Single and paired replacements in a nanobody modeled against the copper chaperone PCu(A)C

The target is the copper chaperone PCu(A)C from Actinomycetes, possibly one domain of it.

Target sequence: MSHTPRPRTERLDALGFAIVTDGEGNGRVVGTLLNTTDEPAALVSAEVDSERGPVTAAVLEEEIDLPPGEPVELARVPAVAVQADDLPVGFFVELTLGLDDGSTVDLLVPVEPQEGPYAEIEVVTPPDGDVTP

Starting nanobody, numbered sequentially along the chain: QVQLVESGGGLVQAGGSLRLSCAASGSTFSIYIMGWYRQAPGKQRELVAAISRRGLTMYADSVKGRFTLSRDNAKNTVYLQMNSLKPEDTAVYYCNVNSDDNYWGQGTQVTVSS

A model of the two together, with the target as the first chain:
């Protein structure tokens, strides 16, 4: 039982959110989502707004299921990946998570290094779309 | 240049309340995320709370439910309302604009006696 109340949205509680970066401009969203309703939900999109420049974010496996009443740890499911030229540790960004019914969850999240509590977090490098010569 | 001035600290009994203010000069307030940090003697500076221009907030777990962060963009000021204070909250409190290390204020001392 938690001794610290968490803010609630209409559908989800969000706890412990961060973007863990490898220091190379790649990141992974971590944190806990709890579907507080009795109806199934799914996370289908992610967007990141940064004062430092453009950020690409994506739910890599199309969707992440959020069963009623079951906490989902984003570090333990297929990644919500982030990529940007400028994603410095210690900075904050606004993260918008999109659900299957079109609703969103807006969060202010820190950018954290792949160290300490995040040392074992796998940061996925998105597929390279390089133009060949 | 951005200047930050913290105020509102003091000595308070456990269970009491204080309201901290951070006044920022310049247009940076309307663009940047502003945060409160604290540093107790012998410890590293830690994040207490942050607020975006749109008013999205986050809080350290140790202060959730007791502290409320708000901002007044017309006055370029953020406020940290601190309720149910504990001796563990004793620290120098600093505000910061989260995009530049040069934006630290001087800090304001909060001391919570048992």
């Amino acid at each position: 039982m938690s001794h610290t109340p968490r803010p609630r949205t209409e559908r989800l509680d969000a706890l412990g959110f961060a973007i863990v970066t490898d220091g190379e401009g790649n990141g992974r969203v971590v944190g806990t989502l709890l579907n507080t309703t009795d109806e199934p939900a799914a996370l289908v999109s992610a967007e990141v707004d940064s004062e430092r420049g453009p950020v690409t974010a994506a739910v890599l496996e199309e969707e992440i299921d959020l069963p009623p009443g079951e906490p989902v740890e984003l570090a333990r499911v297929p990644a919500v990946a982030v990529q940007a030229d400028d994603l410095p540790v210690g900075f904050f960004v606004e993260l918008t998570l999109g659900l299957d019914d079109g609703s969103t969850v807006d969060l202010l999240v820190p950018v954290e290094p792949q160290e300490g509590p995040y040392a074992e977090i796998e940061v996925v490098t998105p597929p390279d779309g390089d133009v060949t010569p | 240049q951005v200047q930050l001035v913290e105020s509102g600290g003091g000595l308070v009994q456990a269970g009491g309340s204080l309201r901290l203010s951070c006044a920022a000069s310049g247009s940076t307030f309307s663009i940047y995320i502003m945060g409160w940090y604290r540093q107790a003697p012998g410890k590293q500076r830690e994040l207490v709370a942050a607020i975006s221009r749109r008013g999205l907030t986050m809080y350290a777990d140790s202060v959730k439910g007791r502290f409320t962060l708000s901002r007044d963009n017309a006055k370029n000021t953020v406020y940290l309302q601190m309720n149910s204070l504990k001796p563990e909250d004793t620290a120098v409190y600093y505000c910061n604009v989260n995009s530049d290390d040069n934006y630290w204020g001087q800090g304001t001392q909060v001391t919570v006696s048992s």

All structures and binding outcomes here come from prediction, not from measurement.

The first step, L56I in CDR2, is predicted to be inconsequential for binding. L56 rests against target E94 and D106, whereas I56 lies along target D106, L107 and L108. Elsewhere, binder Y32 meets target E51, and binder S99 takes over from N98 against target F91. These exchanges appear to balance, and the starting design remains the parent sequence.

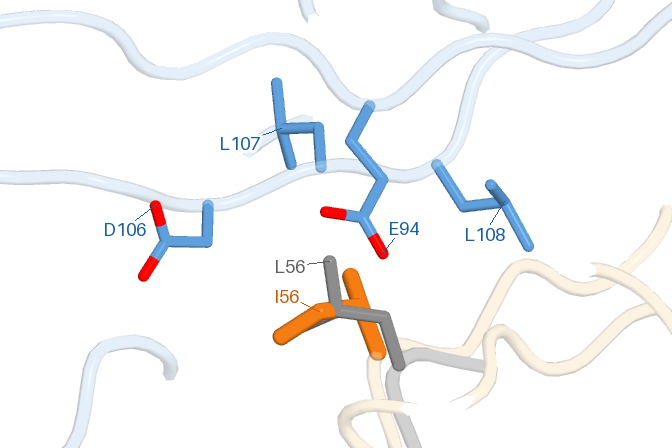
L56I beside target E94, D106, L107 and L108, with the old side chain in gray, the new one in orange and target residues in blue. Each close-up shows one of several predicted models, with close polar atoms joined by dashes; some don't hold up in repeat predictions, and the text doesn't count them.

Modeling suggests that I33M in CDR1 with S52H in CDR2 greatly loosens binding. In the parent sequence, I33 touches target F92 and L108, and S52 hydrogen-bonds to target E94 next to L108. The variant cannot be placed reliably and is dropped. Crowding is plausible, but neither replacement can be blamed alone.

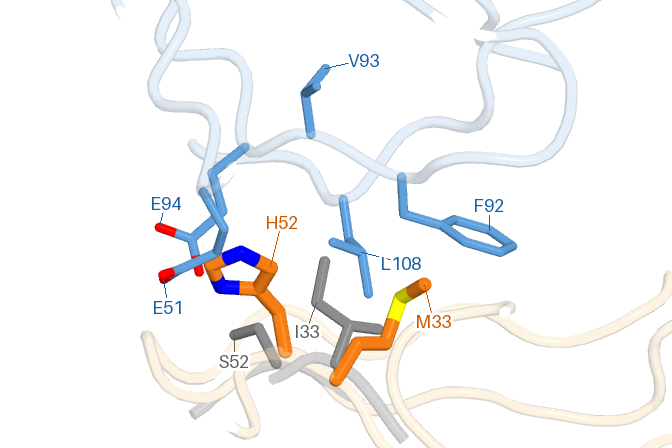
I33M and S52H, laid onto the earlier pose, with target E51, F92, V93, E94 and L108.

If M58D is made in CDR2, binding is likely to be poorer. M58 lies against target F92 and P110, while D58 meets target F92 and L108. Holding a carboxylate against this nonpolar patch probably carries a desolvation cost, and M58 stays.

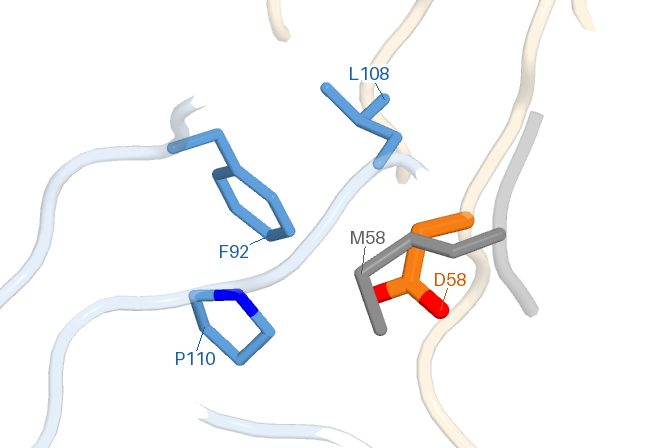
M58D with target F92, L108 and P110.

R54N in CDR2 is predicted to harm binding. R54 forms a salt bridge with target E94, which a short, neutral asparagine cannot reproduce. That loss is a likely cause, although the variant's own placement is uncertain. R54 is kept.

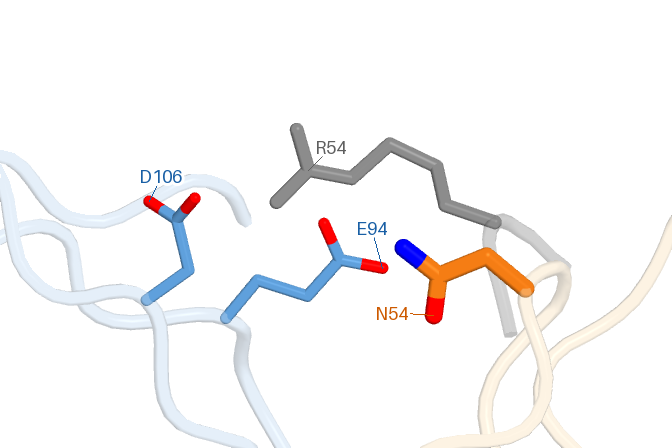
R54N with target E94 and D106.

The modeled complex suggests that I51F with S52G, both in CDR2, loosens binding. Either residue at position 51 only grazes target L108, and glycine gives up the S52 hydrogen bond to target E94. Binder R53 gains salt bridges to target D49 and E94 and a backbone hydrogen bond with the latter, apparently without compensating. The pair is discarded with its effects unseparated.

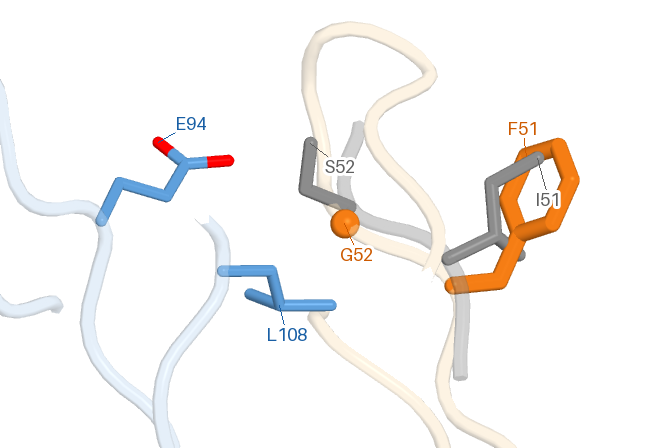
I51F and S52G with target E94 and L108.

If N98V is made in CDR3, binding is expected to be far poorer. N98 sits against target F91 and F92, and with valine no dependable complex emerges. Despite its aromatic neighbors, this position may need a polar amide or tolerate branching poorly. N98 is retained.

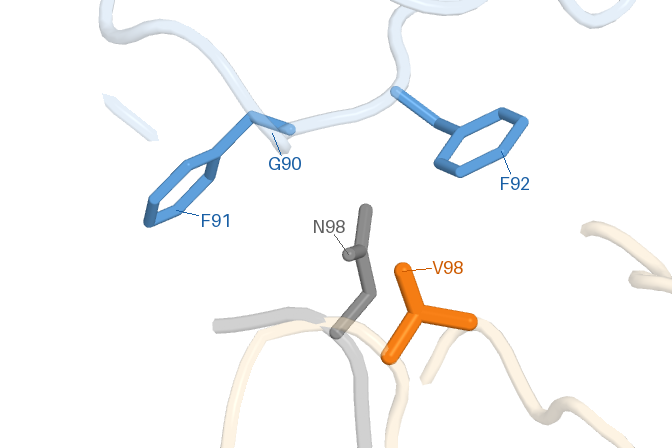
N98V with target G90, F91 and F92.

I33T together with L56I is predicted to benefit binding. T33 keeps the contacts of isoleucine with target F92 and L108 and adds side-chain and backbone hydrogen bonds to target E51. I56 extends the leucine contacts with target E94 and D106 to L107 and L108, and binder R53 gains a salt bridge to target D49. Since L56I alone makes little difference, the threonine hydroxyl probably drives the gain, although cooperation between the replacements is possible. This variant becomes the parent sequence.

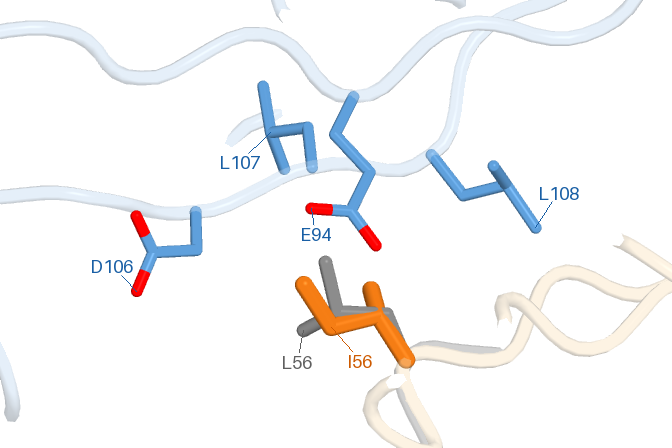
L56I with target E94, D106, L107 and L108.

Modeling suggests that Y32F in CDR1 with R54F greatly loosens binding relative to the new parent sequence. Y32 only brushes target E51, but R54 now forms salt bridges with target E94 and D106. The variant has no reliable placement and is dropped. Loss of the positive charge is the likelier cause, in keeping with R54N, though it is not isolated here.

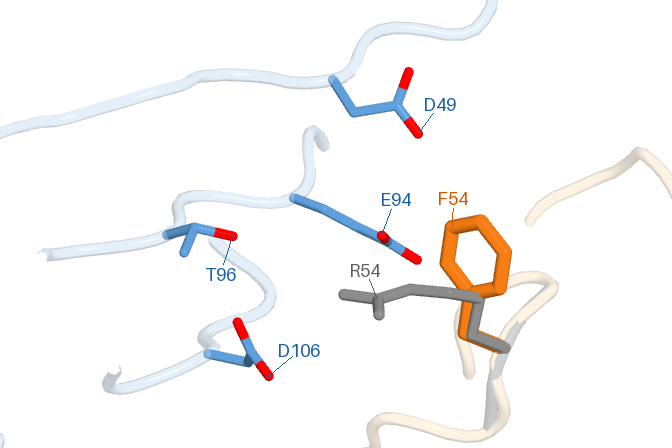
R54F, laid onto the earlier pose, with target D49, E94, T96 and D106.

If M58D is made in this parent sequence, binding is again likely to be poorer. M58 spans target F92, L108 and P110, of which aspartate keeps only L108. The repeated result supports the view that this patch disfavors a negative charge, and the replacement is not adopted.

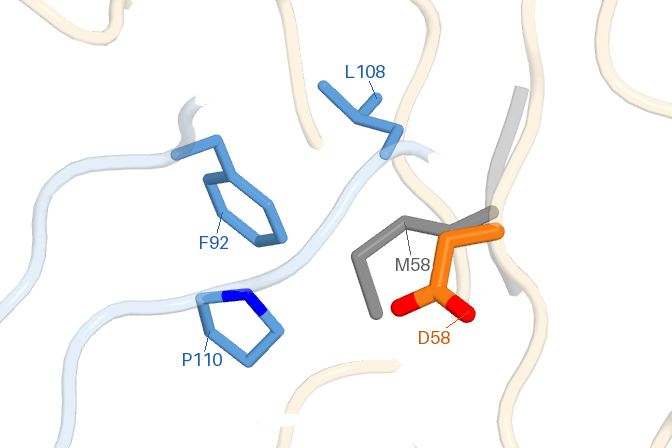
M58D with target F92, L108 and P110.

Y32K with I51F is predicted to be very harmful to binding. Y32 and I51 make only marginal contact, with target E51 and L108 respectively, and the variant cannot be positioned with confidence. The contacts do not explain so large a loss. Neither replacement is kept.

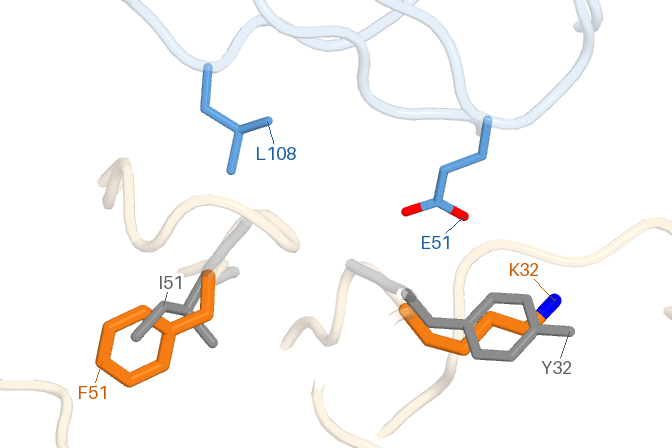
Y32K and I51F with target E51 and L108.

The modeled complex suggests that D101G in CDR3 loosens binding. Neither residue contacts the target consistently, yet binder N98 loses its hydrogen bonds to target E51 and the F92 backbone, and binder T33 leaves target L108. Binder K64 newly reaches the backbone of target A14 and rests against target L15. Glycine may act indirectly by making CDR3 more flexible, and D101 stays.

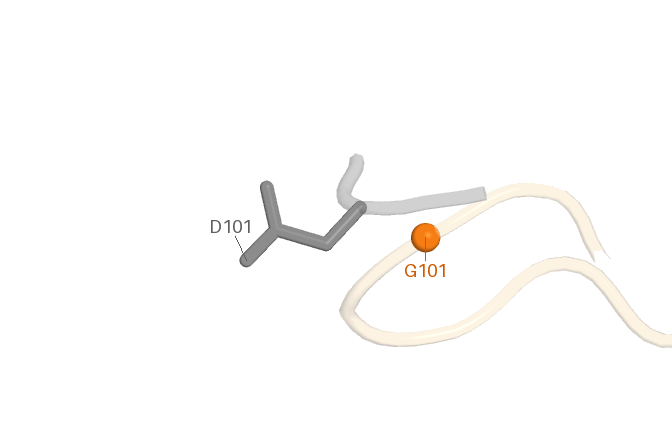
D101G, with no target residue close enough to be drawn.

If Y32R and I51L are made, binding is likely to be poorer. R32 turns a glancing contact with target E51 into a salt bridge, position 51 still only skims target L108, and binder T33 loses contact with target F92. An added charge pair therefore does not guarantee a predicted gain. Which replacement is responsible is unclear, and both are dropped.

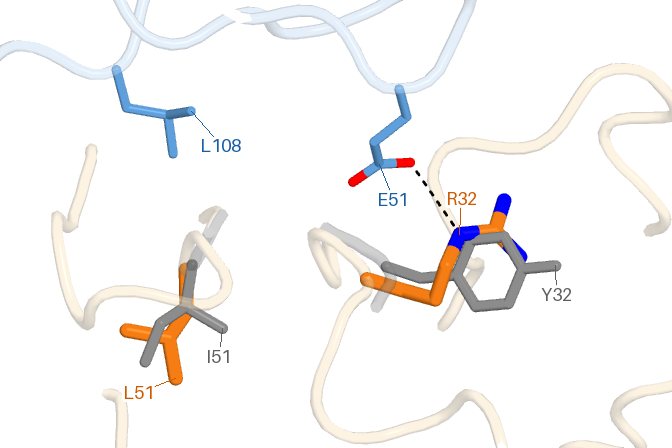
Y32R and I51L with target E51 and L108.

S52Q is predicted to harm binding severely. S52 fits against target E94 and L108 and hydrogen-bonds to the glutamate, whereas the glutamine variant yields no trustworthy arrangement. Together with the histidine and glycine variants, this suggests a tight space suited to a small hydrogen-bond donor. S52 is retained.

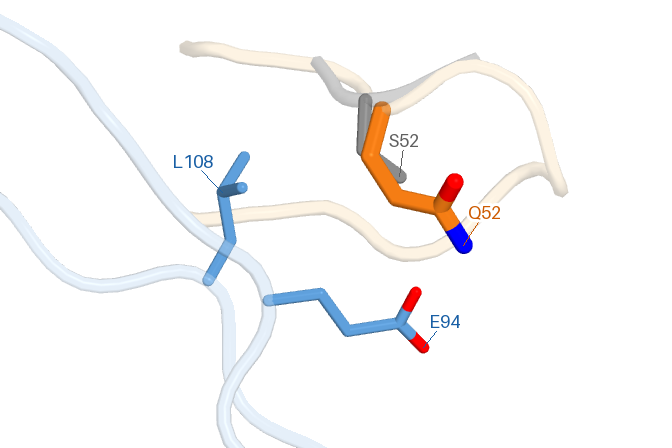
S52Q with target E94 and L108.

The modeled complex suggests that N98D loosens binding. Aspartate preserves the contacts with target F91 and F92, including the hydrogen bond to the F92 backbone, but loses the hydrogen bond to target E51. Its side chain has nearly the shape of asparagine but cannot donate to that carboxylate and probably repels it. N98 stays.

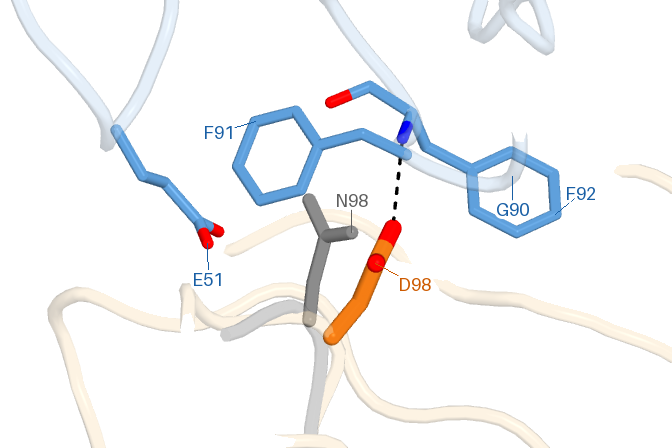
N98D with target E51, G90, F91 and F92.

If D100E is made in CDR3, binding is likely to be comparable. The salt bridge from D100 to target R52 fades to a slight touch, and binder T33 loses contact with target L108. The bridge thus seems to contribute little, and the parent sequence is unchanged.

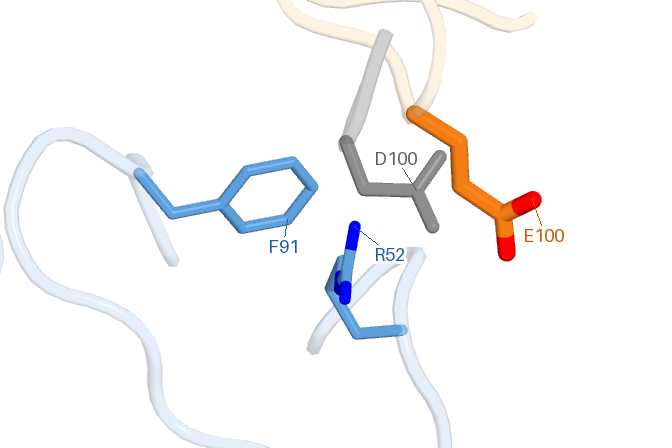
D100E with target R52 and F91.

M58N is predicted to be beneficial for binding. Asparagine remains against target F92 and L108, gives up target P110 and adds a hydrogen bond to the backbone of target L108, while binder T33 loses contact with target F92. The contrast with aspartate suggests that a neutral amide can engage the strand backbone without the cost of burying a charge. This variant becomes the parent sequence.

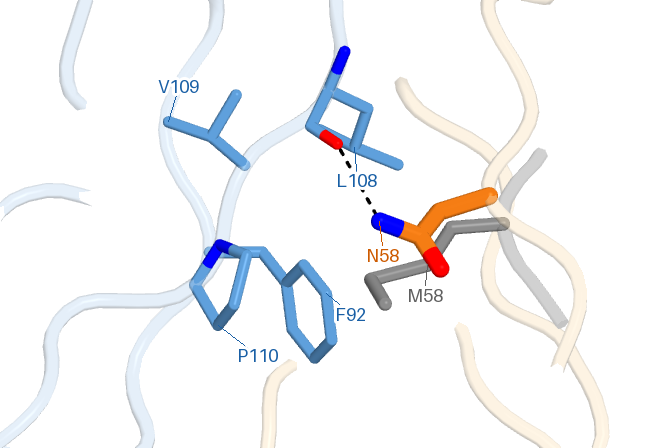
M58N with target F92, L108, V109 and P110.

The modeled complex suggests that T33Y loosens binding. Tyrosine reaches target F91 and F92 and hydrogen-bonds to the F92 backbone, but forfeits the threonine's hydrogen bonds to target E51 and its contact with target L108. Binder Y32 gains packing and a backbone hydrogen bond at target D49, while binder R53 loses its salt bridge there. Binder N98 loses its hold on target F91 and the F92 backbone, so the large ring may simply displace a useful neighbor. T33 is kept.

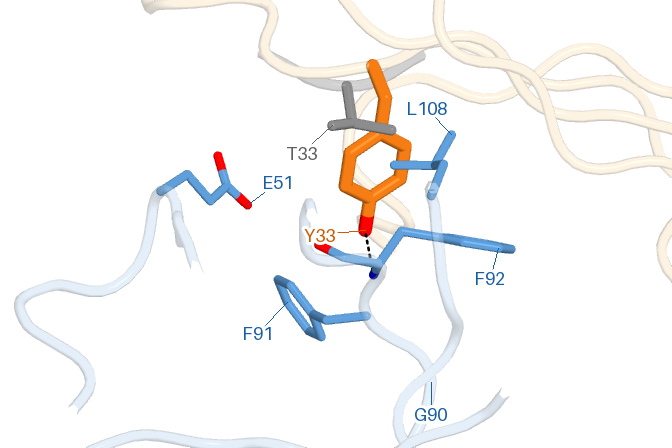
T33Y with target E51, G90, F91, F92 and L108.

The best design overall carries I33T, L56I and M58N. It is predicted to bind far better than the starting nanobody, with moderate confidence in the modeled interface.

Final sequence: QVQLVESGGGLVQAGGSLRLSCAASGSTFSIYTMGWYRQAPGKQRELVAAISRRGITNYADSVKGRFTLSRDNAKNTVYLQMNSLKPEDTAVYYCNVNSDDNYWGQGTQVTVSS

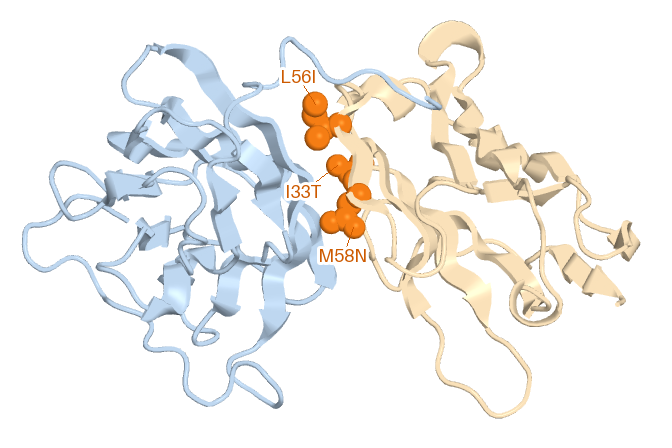
The final complex, with the target in pale blue, the binder in pale orange and the side chains changed by I33T, L56I and M58N as orange spheres.

The predictions favor a binder that covers the nonpolar target residues F91, F92 and L108 while offering hydrogen-bond donors and positive charge to the surrounding acids. Compact, neutral polar side chains do much of this work: T33 bonds to target E51, S52 to target E94, N58 to the backbone of target L108, and N98 to target E51 and the F92 backbone. Binder R53 and R54 pair with target D49 and E94, respectively. Nonpolar cover comes from framework L47 and A50 on target F92 and from an aliphatic residue at binder position 56 along target D106 to L108. Binder Y32 also rests on target E51, and binder S99 bonds to the backbone of target G90.

On the binder, the predictions disfavor aspartate at 58 or 98, valine at 98, larger residues at 52, tyrosine at 33 and loss of the arginine at 54. They also counsel care at positions 32, 51 and 101, where variants fare worse, alone or in pairs, although the original residues make little direct contact.